# Side-chain changes in an antibody Fv against glycine cleavage system H protein

On the bacterial glycine cleavage system H protein, the binder covers a set of strands and loops rich in acidic residues, together with a nonpolar patch where the strands meet a helix. The binder is an antibody Fv that reaches this surface mainly through its VH loops, with a smaller contribution from VL.

Target sequence: MKYTEEHEWLRVEDDVVVVGITAHASEQLGDVVFVELPEVGTEVSKDDDAVVIESVKAASDILSPLDGEIVEVNEVLADEPGKVNEDPEGDAWFFKIKASDPSQMDDYMDEAAYKKFIG

Starting design: VH: QVQLVQSGPEVKKPGASVKVSCKASGYNILLRYFSWVRQAPGQGLEWLGWIYAFRRETNYAQKFQGRVTMTTDTSTSTASMELRSLRSDDTAVYYCARIHLLFHPLDPSDPIKYFDPWGQGTLVTVSS VL: DIQMTQSPVSLSASVGDRVTITCRASQSISSYLNWYQQKPGRAPKLLIYYASKLQTGGPSRFSGRGSETEFSLTISSLQPEDFATYYCQQSYSDRYTFGQGTKLEIK

A model of the two together, with the target as the first chain:
């Protein structure tokens, strides 16, 4: 499992990478009230738009951490955005991406490094 | 990939109004902030305001308060600004730009903000 | 509102030179400062955000530094395509303001 400085988590499942935000980010955002998911089939580069969330505190842009194609989105979050607060690192994954350059994950943090990063 | 495409050039007389539009292709504008910035010939960048459709919020630069109105149309993915009571010193290129809000590395609740992408600009000429 | 002051207003330099442009804020803005590059007849383009973060795909010869009130943009070795006008912008406040610009010209 890999983590970004933007508080995304990345989990490899077969030939895709599952992406969401950490419990740390979810707690700091407060109650999530709206999630806009990307369209399946969208080609993205690293740092392209992927997800937009609105919480009681702020709107936040979640950018793609990888180059690739969006192959699945968690449609439940459009109807039940509060799941991002309930189970951010489990059921509230945002999208699955088929990475075109898997080596982009090599520079991301493991869990121990991420825990040290957030203090 | 998001692109912002603005309406064409305008020529206006003093006292008139102008409306410049900015169409966002490739996504819904509801949860996105849009800013307007102008640049008079040979001059720097001047911020006019921003709009956020989801919360129906606007924030206008003091200089333009009372003369500018910003609106959105989510069904056409279009942001617009109207500048009224035009004067010759309103001659400028008017840009729309999306405001990105990224997680702060040390405080996710206080986002990092910047303007990207920008529209191509719309020349508004005010002359008698 | 927060005033942003750039210096110099204009600068002549040669290809290969190291150039530094500065930006001063009228109050502390932490690191909420962006740099934009603008070529004649074109829209501004984001170059640096959060004082020091290079926009993805940006040339590595560009770097930003500073915090609070004093910021700089450095180009380590000028290329022909770097001749442009550079603007700083504070994003500490939702009432965004820009520096007056620094025009970088070929010597």
């Amino acid at each position: 499992m890999k983590y970004t400085e933007e508080h995304e988590w990345l989990r490899v499942e077969d030939d895709v990478v599952v992406v969401g935000i950490t419990a740390h980010a979810s707690e700091q955002l407060g109650d999530v009230v709206f999630v806009e998911l990307p369209e399946v089939g969208t080609e993205v580069s690293k740092d392209d738009d992927a997800v937009v969330i609105e919480s009681v505190k702020a709107a936040s842009d979640i950018l793609s951490p990888l180059d690739g194609e969006i192959v699945e989105v968690n449609e439940v979050l459009a109807d039940e955005p509060g799941k991002v607060n309930e189970d951010p690192e489990g059921d509230a994954w945002f999208f699955k991406i088929k990475a075109s350059d898997p080596s982009q994950m090599d520079d991301y943090m493991d869990e121990a490094a991420y825990k040290k990063f957030i203090g | 990939q998001v692109q912002l495409v603005q309406s064409g050039p305008e020529v206006k007389k003093p006292g008139a109004s102008v409306k410049v539009s900015c169409k966002a292709s490739g996504y819904n504008i509801l949860l996105r902030y849009f800013s307007w910035v102008r640049q008079a010939p040979g001059q720097g960048l001047e911020w006019l305001g921003w709009i956020y459709a989801f919360r129906r919020e606007t924030n206008y630069a003091q200089k333009f308060q009372g003369r500018v109105t910003m609106t959105t149309d989510t069904s056409t993915s279009t942001a617009s600004m109207e500048l009224r009571s035009l004067r010759s010193d309103d001659t400028a290129v008017y840009y729309c730009a999306r405001i990105h809000l990224l997680f702060h590395p040390l405080d996710p609740s206080d986002p990092i903000k910047y303007f990207d992408p920008w529209g191509q600009g719309t020349l508004v000429t005010v002359s008698s | 509102d927060i005033q942003m002051t750039q210096s110099p207003v204009s600068l002549s330099a040669s290809v290969g030179d190291r150039v530094t442009i500065t930006c001063r804020a009228s109050q502390s803005i932490s690191s909420y400062l962006n740099w934009y590059q603008q070529k004649p007849g074109r829209a501004p383009k984001l170059l640096i955000y959060y004082a020091s973060k290079l926009q993805t795909g940006g040339p590595s010869r560009f770097s930003g530094r500073g915090s609070e009130t004093e910021f700089s943009l450095t180009i380590s070795s000028l290329q022909p395509e770097d001749f442009a006008t550079y603007y700083c912008q504070q994003s500490y406040s939702d009432r965004y303001t820009f520096g007056q610009g620094t025009k970088l010209e070929i010597k």

All structures and effects described here are computed, and none has been measured in the laboratory. Residues are numbered sequentially along each chain, not by an antibody convention. Each step is compared with the template, the best design up to that point.

## Step 1. VH L30K

The L30K variant of the binder is predicted to lose affinity. VH Leu30, in CDR-H1, has no stable contact with the target, and lysine only grazes target Phe34, finding no acidic partner. Contacts shift elsewhere, and the loss of the salt bridge from VH Arg98 to target Asp61 may contribute. The starting design remains the template.

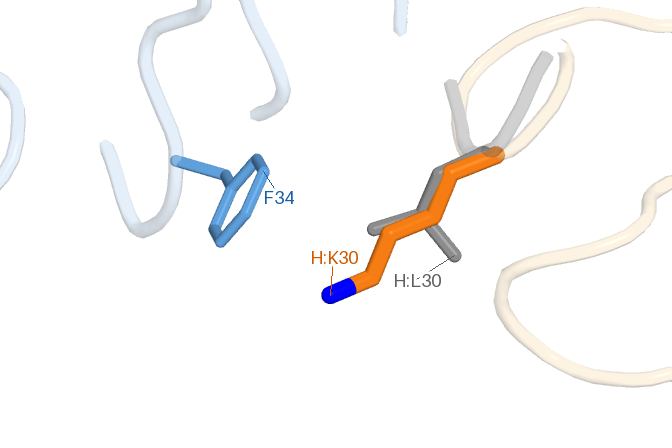
VH L30K near target Phe34, with the old side chain in gray, the new one in orange and the target in blue. Throughout, dashed lines are the polar contacts of just the one model drawn; the text goes by what most predictions agree on, which may be fewer bonds.

## Step 2. VH Y27W and Y52W

With Y27W and Y52W, the modelled complex seems far more loosely bound. Either ring at VH position 27 merely brushes target Asp49. In CDR-H2, Trp52 still rests against target Glu54 but lacks the hydrogen bond made by tyrosine. That loss is a plausible cause, although the changes are not tested separately. Neither is kept.

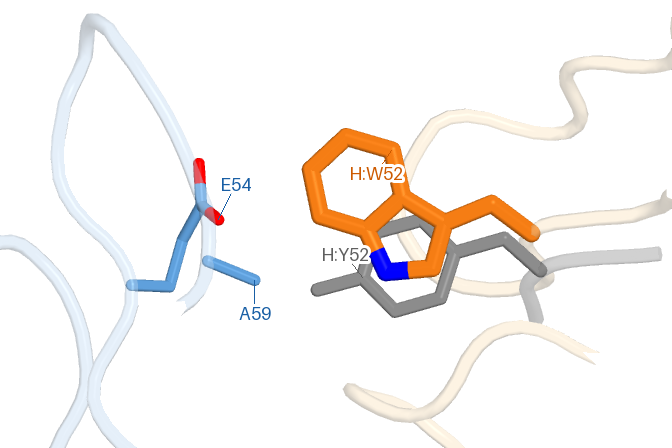
VH Y52W with target Glu54 and Ala59.

## Step 3. VH L31I and P105V

The variant with L31I and P105V shows much poorer predicted binding. In the template, VH Leu31 lies against target Phe34 and Val52, while VH Pro105 touches target Phe117 and hydrogen-bonds through its backbone to target His7. The variant cannot be placed reliably on the target, so its contacts offer no explanation. The pair is discarded.

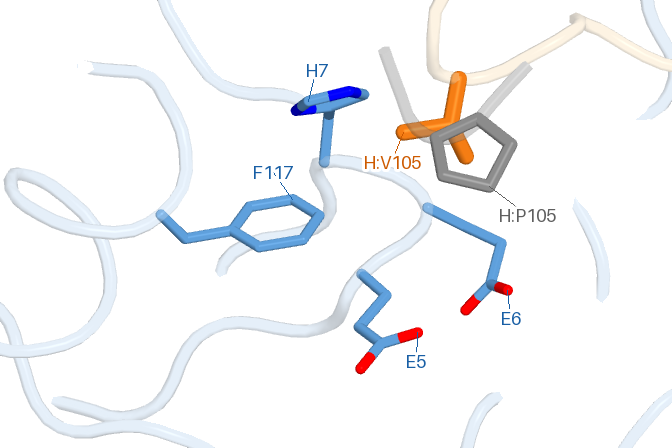
VH P105V with target Glu5, Glu6, His7 and Phe117.

## Step 4. VH L101V

The L101V variant gains predicted affinity. Leucine and valine make the same main-chain hydrogen bonds from CDR-H3 to target Asp61, a strand residue. Beta-branched valine favors an extended backbone and may steady this pairing. Neighboring VH His100 now leans on target Asp61 and moves its hydrogen bond to target Asp49, though that new bond also appears in steps 1 and 2. L101V enters the template.

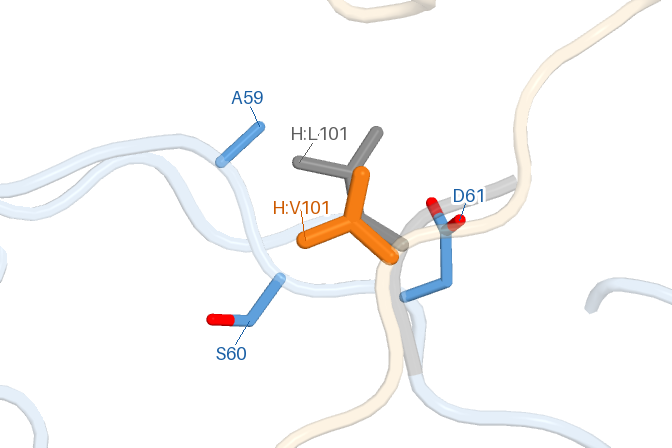
VH L101V with target Ala59, Ser60 and Asp61.

## Step 5. VH I99V and V101T

With I99V and V101T, the complex is predicted to be much more loosely bound. VH position 99 stays in marginal contact with target Asp61. VH Thr101 preserves the main-chain pairing and adds hydrogen bonds to target Asp61 and the backbone of target Ala59. These may not repay the cost of stripping water from a hydroxyl, but I99V could also be responsible. Both are dropped.

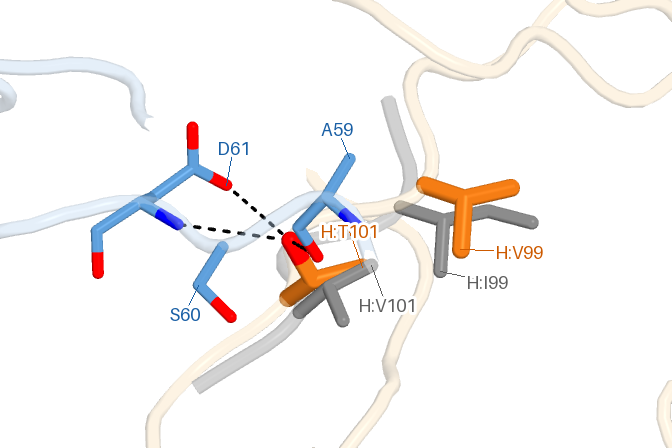
VH V101T and I99V with target Ala59, Ser60 and Asp61.

## Step 6. VH R55H

The R55H variant shows poorer computed binding. VH Arg55, in CDR-H2, forms a salt bridge with target Glu54 and hydrogen bonds to the backbone of target Ser55 and Val56. Histidine manages only a hydrogen bond to Glu54, probably because it is shorter and largely uncharged. Arginine stays.

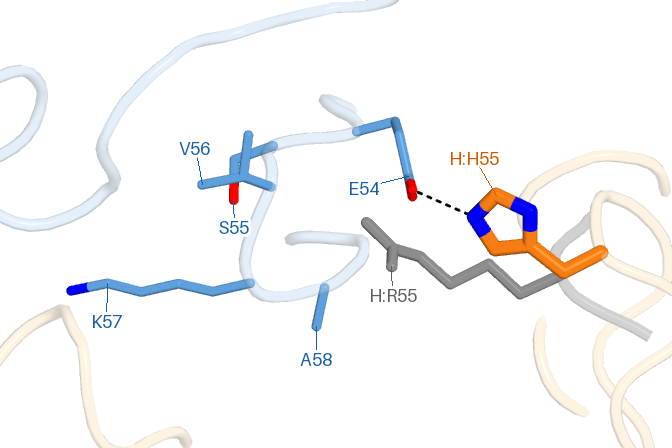
VH R55H beside target Glu54 through Ala58.

## Step 7. VH R55M and VL T56L

The binder carrying VH R55M and VL T56L is predicted to lose affinity sharply. Methionine cannot form the salt bridge to target Glu54, and leucine lacks the hydroxyl of VL Thr56, which hydrogen-bonds to target Asp47. Either loss could matter, but the modelled arrangement is too uncertain to yield new contacts. The template is unchanged.

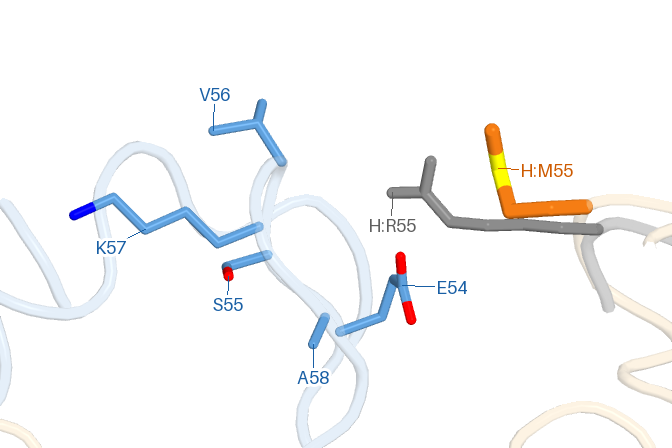
VH R55M beside target Glu54 through Ala58.

## Step 8. VH R55P

With R55P, the modelled complex seems far more loosely bound. The arginine's bonds to target Glu54, Ser55 and Val56 vanish, and proline makes no lasting contact in their place. VH Leu31 also parts from target Val52, and VH Phe103 from target Ala25, suggesting a wider disturbance than histidine causes. Proline is rejected.

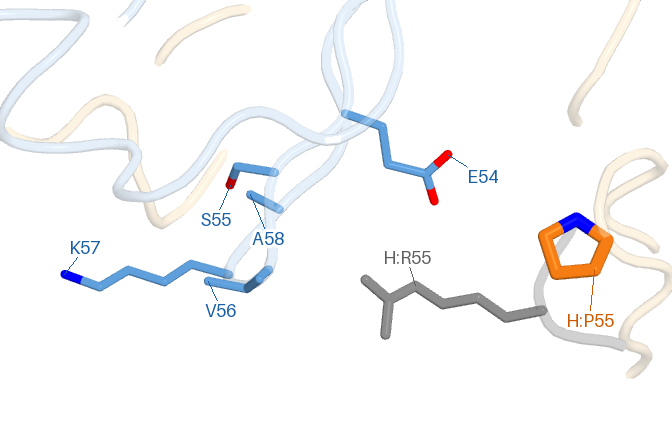
VH R55P beside target Glu54 through Ala58.

## Step 9. VH F103I

The F103I variant shows essentially unchanged predicted binding. In this template, CDR-H3 Phe103 sits against target His7, Ala25 and Leu29, whereas isoleucine meets target Leu29, Ser60 and Ile62. The patch apparently accepts an aliphatic side chain as readily as a phenyl ring. The template retains phenylalanine.

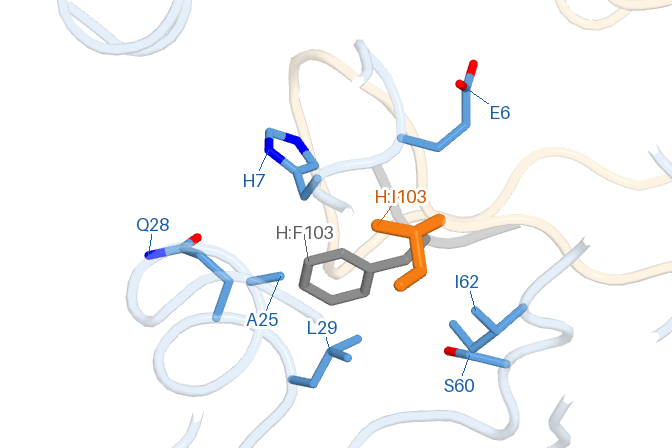
VH F103I with target His7, Ala25, Leu29, Ser60 and Ile62.

## Step 10. VH F103Y

The F103Y variant suffers a large loss of predicted affinity. Tyrosine stays against target His7 and Leu29 but exchanges target Ala25 for Gln28. Since isoleucine is tolerated, the likely difficulty is fitting the added polar hydroxyl into a largely nonpolar site. The change is not kept.

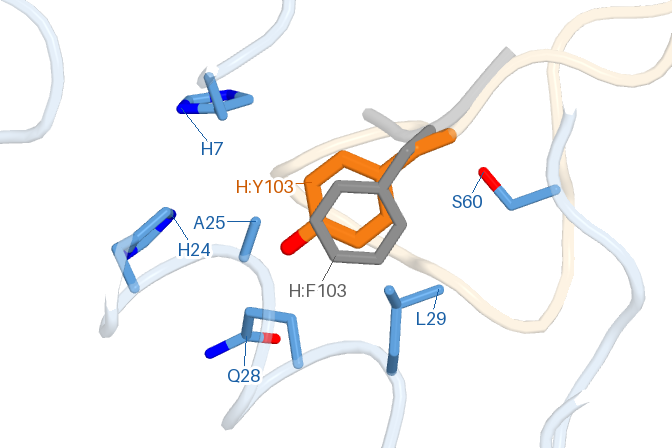
VH F103Y with target His7, Ala25, Gln28 and Leu29.

## Step 11. VH R98L

With R98L, the complex is expected to be much more loosely bound. VH Arg98, at the base of CDR-H3, forms salt bridges with target Asp49 and Asp61, while leucine has no persistent contact. CDR-H1 picks up contacts with target Glu36, Asp49 and Val52, but these apparently cannot replace the charge pairing. Arg98 is retained.

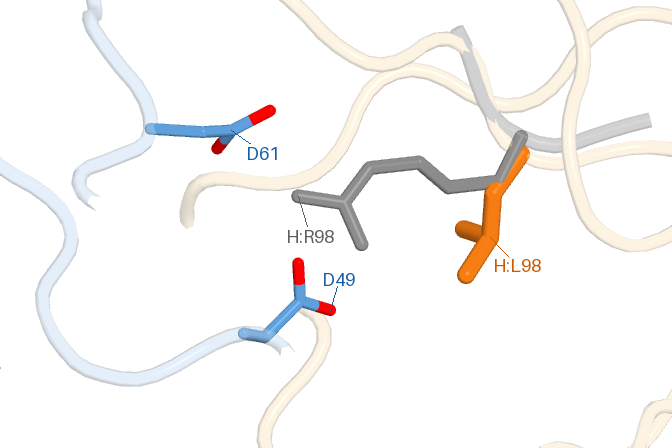
VH R98L with target Asp49 and Asp61.

## Step 12. VH P111R

The P111R variant shows better predicted binding. CDR-H3 Pro111 does not consistently reach the target, but arginine hydrogen-bonds to target Ser60, and VH Ser109 settles against target Gln28. The long side chain may help through both its new bond and its positive charge near an acidic protein. P111R joins L101V in the template.

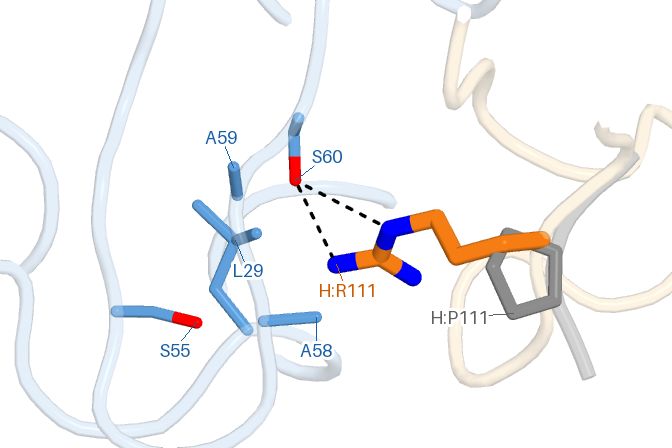
VH P111R with target Leu29, Ser55, Ala58, Ala59 and Ser60.

## Step 13. VH H104G and D107N

The variant with H104G and D107N is predicted to gain affinity. VH Gly104 keeps the backbone hydrogen bond that histidine makes to target His7. VH Asn107, unlike aspartate, lightly touches target Gln28, while VH Ser109 loses its contact there. These contacts explain little. Glycine may ease the turn of CDR-H3, or removing a negative charge may reduce repulsion. The changes are carried forward together.

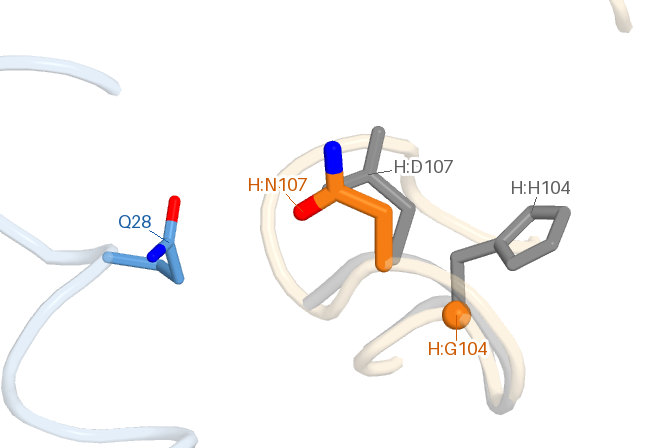
VH H104G and D107N with target Gln28.

## Step 14. VH H100R

With H100R, the modelled complex seems about as tightly bound. Arginine replaces the histidine's hydrogen bond to target Asp49 with a salt bridge and lies against target Leu63 as well as Asp61. However, VH Arg98 loses its salt bridge to target Asp61, so the effects may cancel. His100 stays.

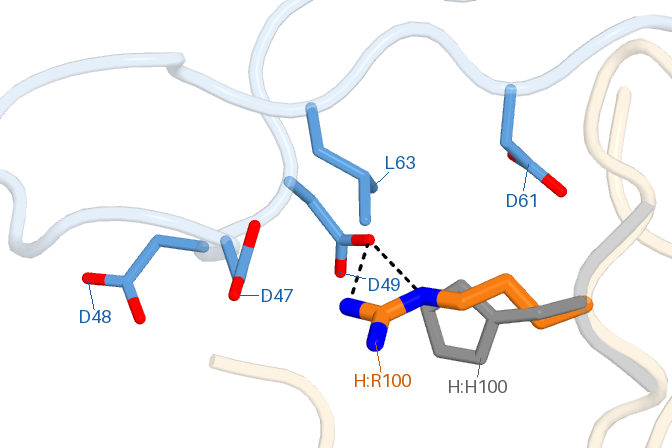
VH H100R with target Asp47, Asp48, Asp49, Asp61 and Leu63.

## Step 15. VH G104N

The G104N variant shows poorer computed binding. The backbone hydrogen bond from VH position 104 to target His7 gives way to a glancing contact, and VH Pro105 leaves target Phe117. Histidine also supports that bond, so the cause may be a loop shift particular to asparagine rather than size alone. Glycine is retained.

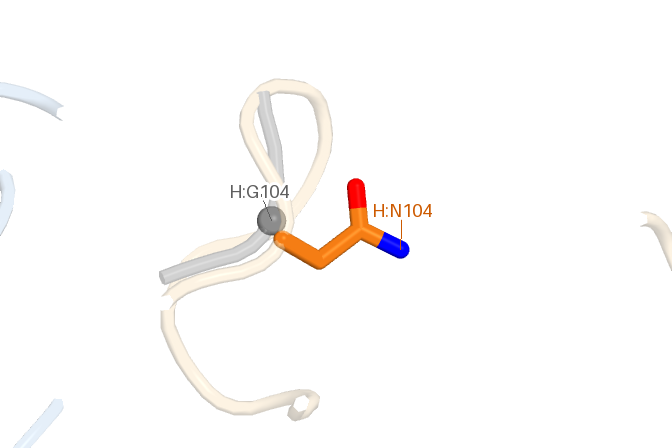
Close-up of VH G104N.

## Step 16. VH Y114M

The Y114M variant roughly keeps its predicted affinity. CDR-H3 Tyr114 only skims target Leu63, and methionine makes no regular contact. Elsewhere, gains such as a hydrogen bond from VH Tyr33 to the backbone of target Ala59 may offset reduced packing at target Val33 and Glu54. The change is not adopted.

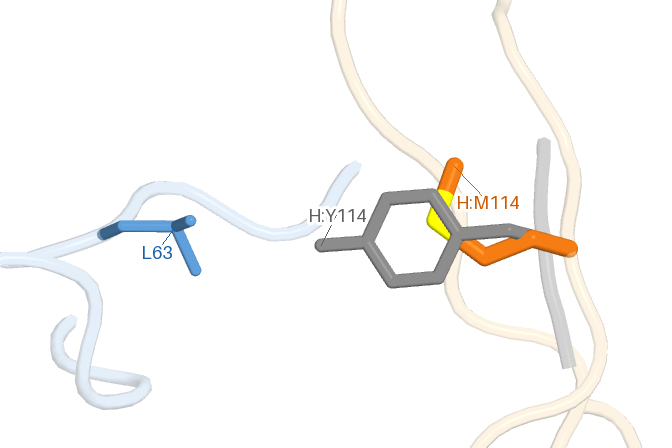
VH Y114M with target Leu63.

## Step 17. VH L106S

With L106S, the complex seems about as tightly bound in the prediction. CDR-H3 Leu106 has no sustained contact and serine just reaches target His24, so this side chain probably contributes little to the interface. Leucine stays.

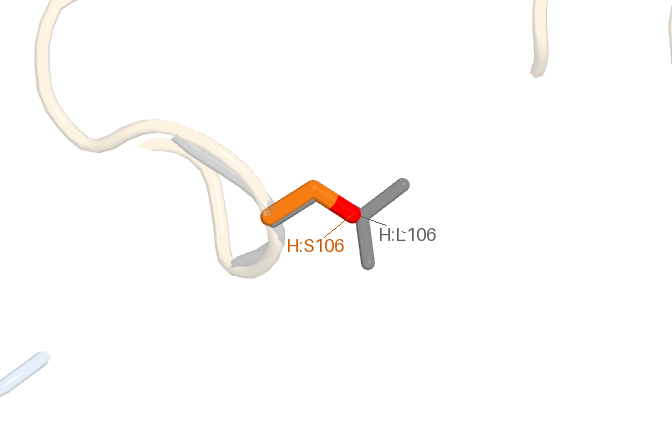
Close-up of VH L106S.

## The final design

The best design is the template from step 13, which carries VH L101V, H104G, D107N and P111R. It is predicted to bind far better than the starting design, and its interface is modelled with confidence.

Final sequence: VH: QVQLVQSGPEVKKPGASVKVSCKASGYNILLRYFSWVRQAPGQGLEWLGWIYAFRRETNYAQKFQGRVTMTTDTSTSTASMELRSLRSDDTAVYYCARIHVLFGPLNPSDRIKYFDPWGQGTLVTVSS VL: DIQMTQSPVSLSASVGDRVTITCRASQSISSYLNWYQQKPGRAPKLLIYYASKLQTGGPSRFSGRGSETEFSLTISSLQPEDFATYYCQQSYSDRYTFGQGTKLEIK

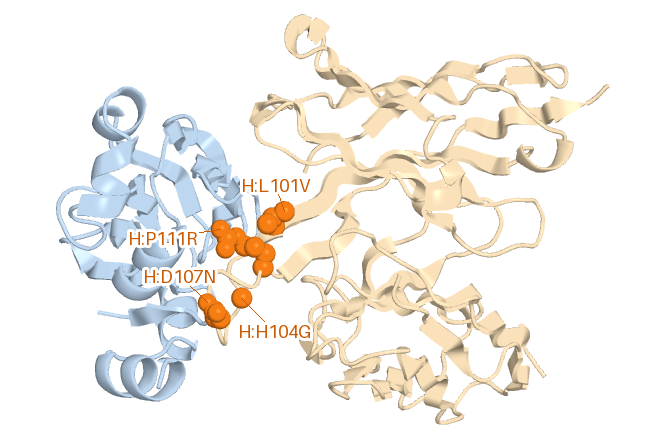
The final complex, with the target in pale blue, the binder in pale orange and side chains that differ from the start as orange spheres.

## What this target wants from a binder

The predictions favor long, positive side chains facing the target's carboxylates: VH Arg55 at Glu54, and VH Arg98 at Asp49 and Asp61. An arginine at VH 111, reaching target Ser60, helps, whereas another at VH 100 brings no net gain. The modelled interface also pairs VH Arg32 with target Glu36 and VL Lys53 with target Glu5, though neither is varied.

Within CDR-H3, the predictions favor valine at VH 101 for backbone pairing with target Asp61, and phenylalanine or isoleucine at VH 103 for the nonpolar patch around target Leu29. They also favor VH Gly104, beside target His7, combined with neutral VH Asn107. VH positions 106 and 114 tolerate the replacements tried.

The changes to avoid are removal of VH Arg55 or Arg98, lysine at VH 30, tyrosine at VH 103 and asparagine at VH 104. Preserving VH Leu31, Tyr52 and Pro105 and VL Thr56 also looks prudent, although that evidence comes only from paired changes.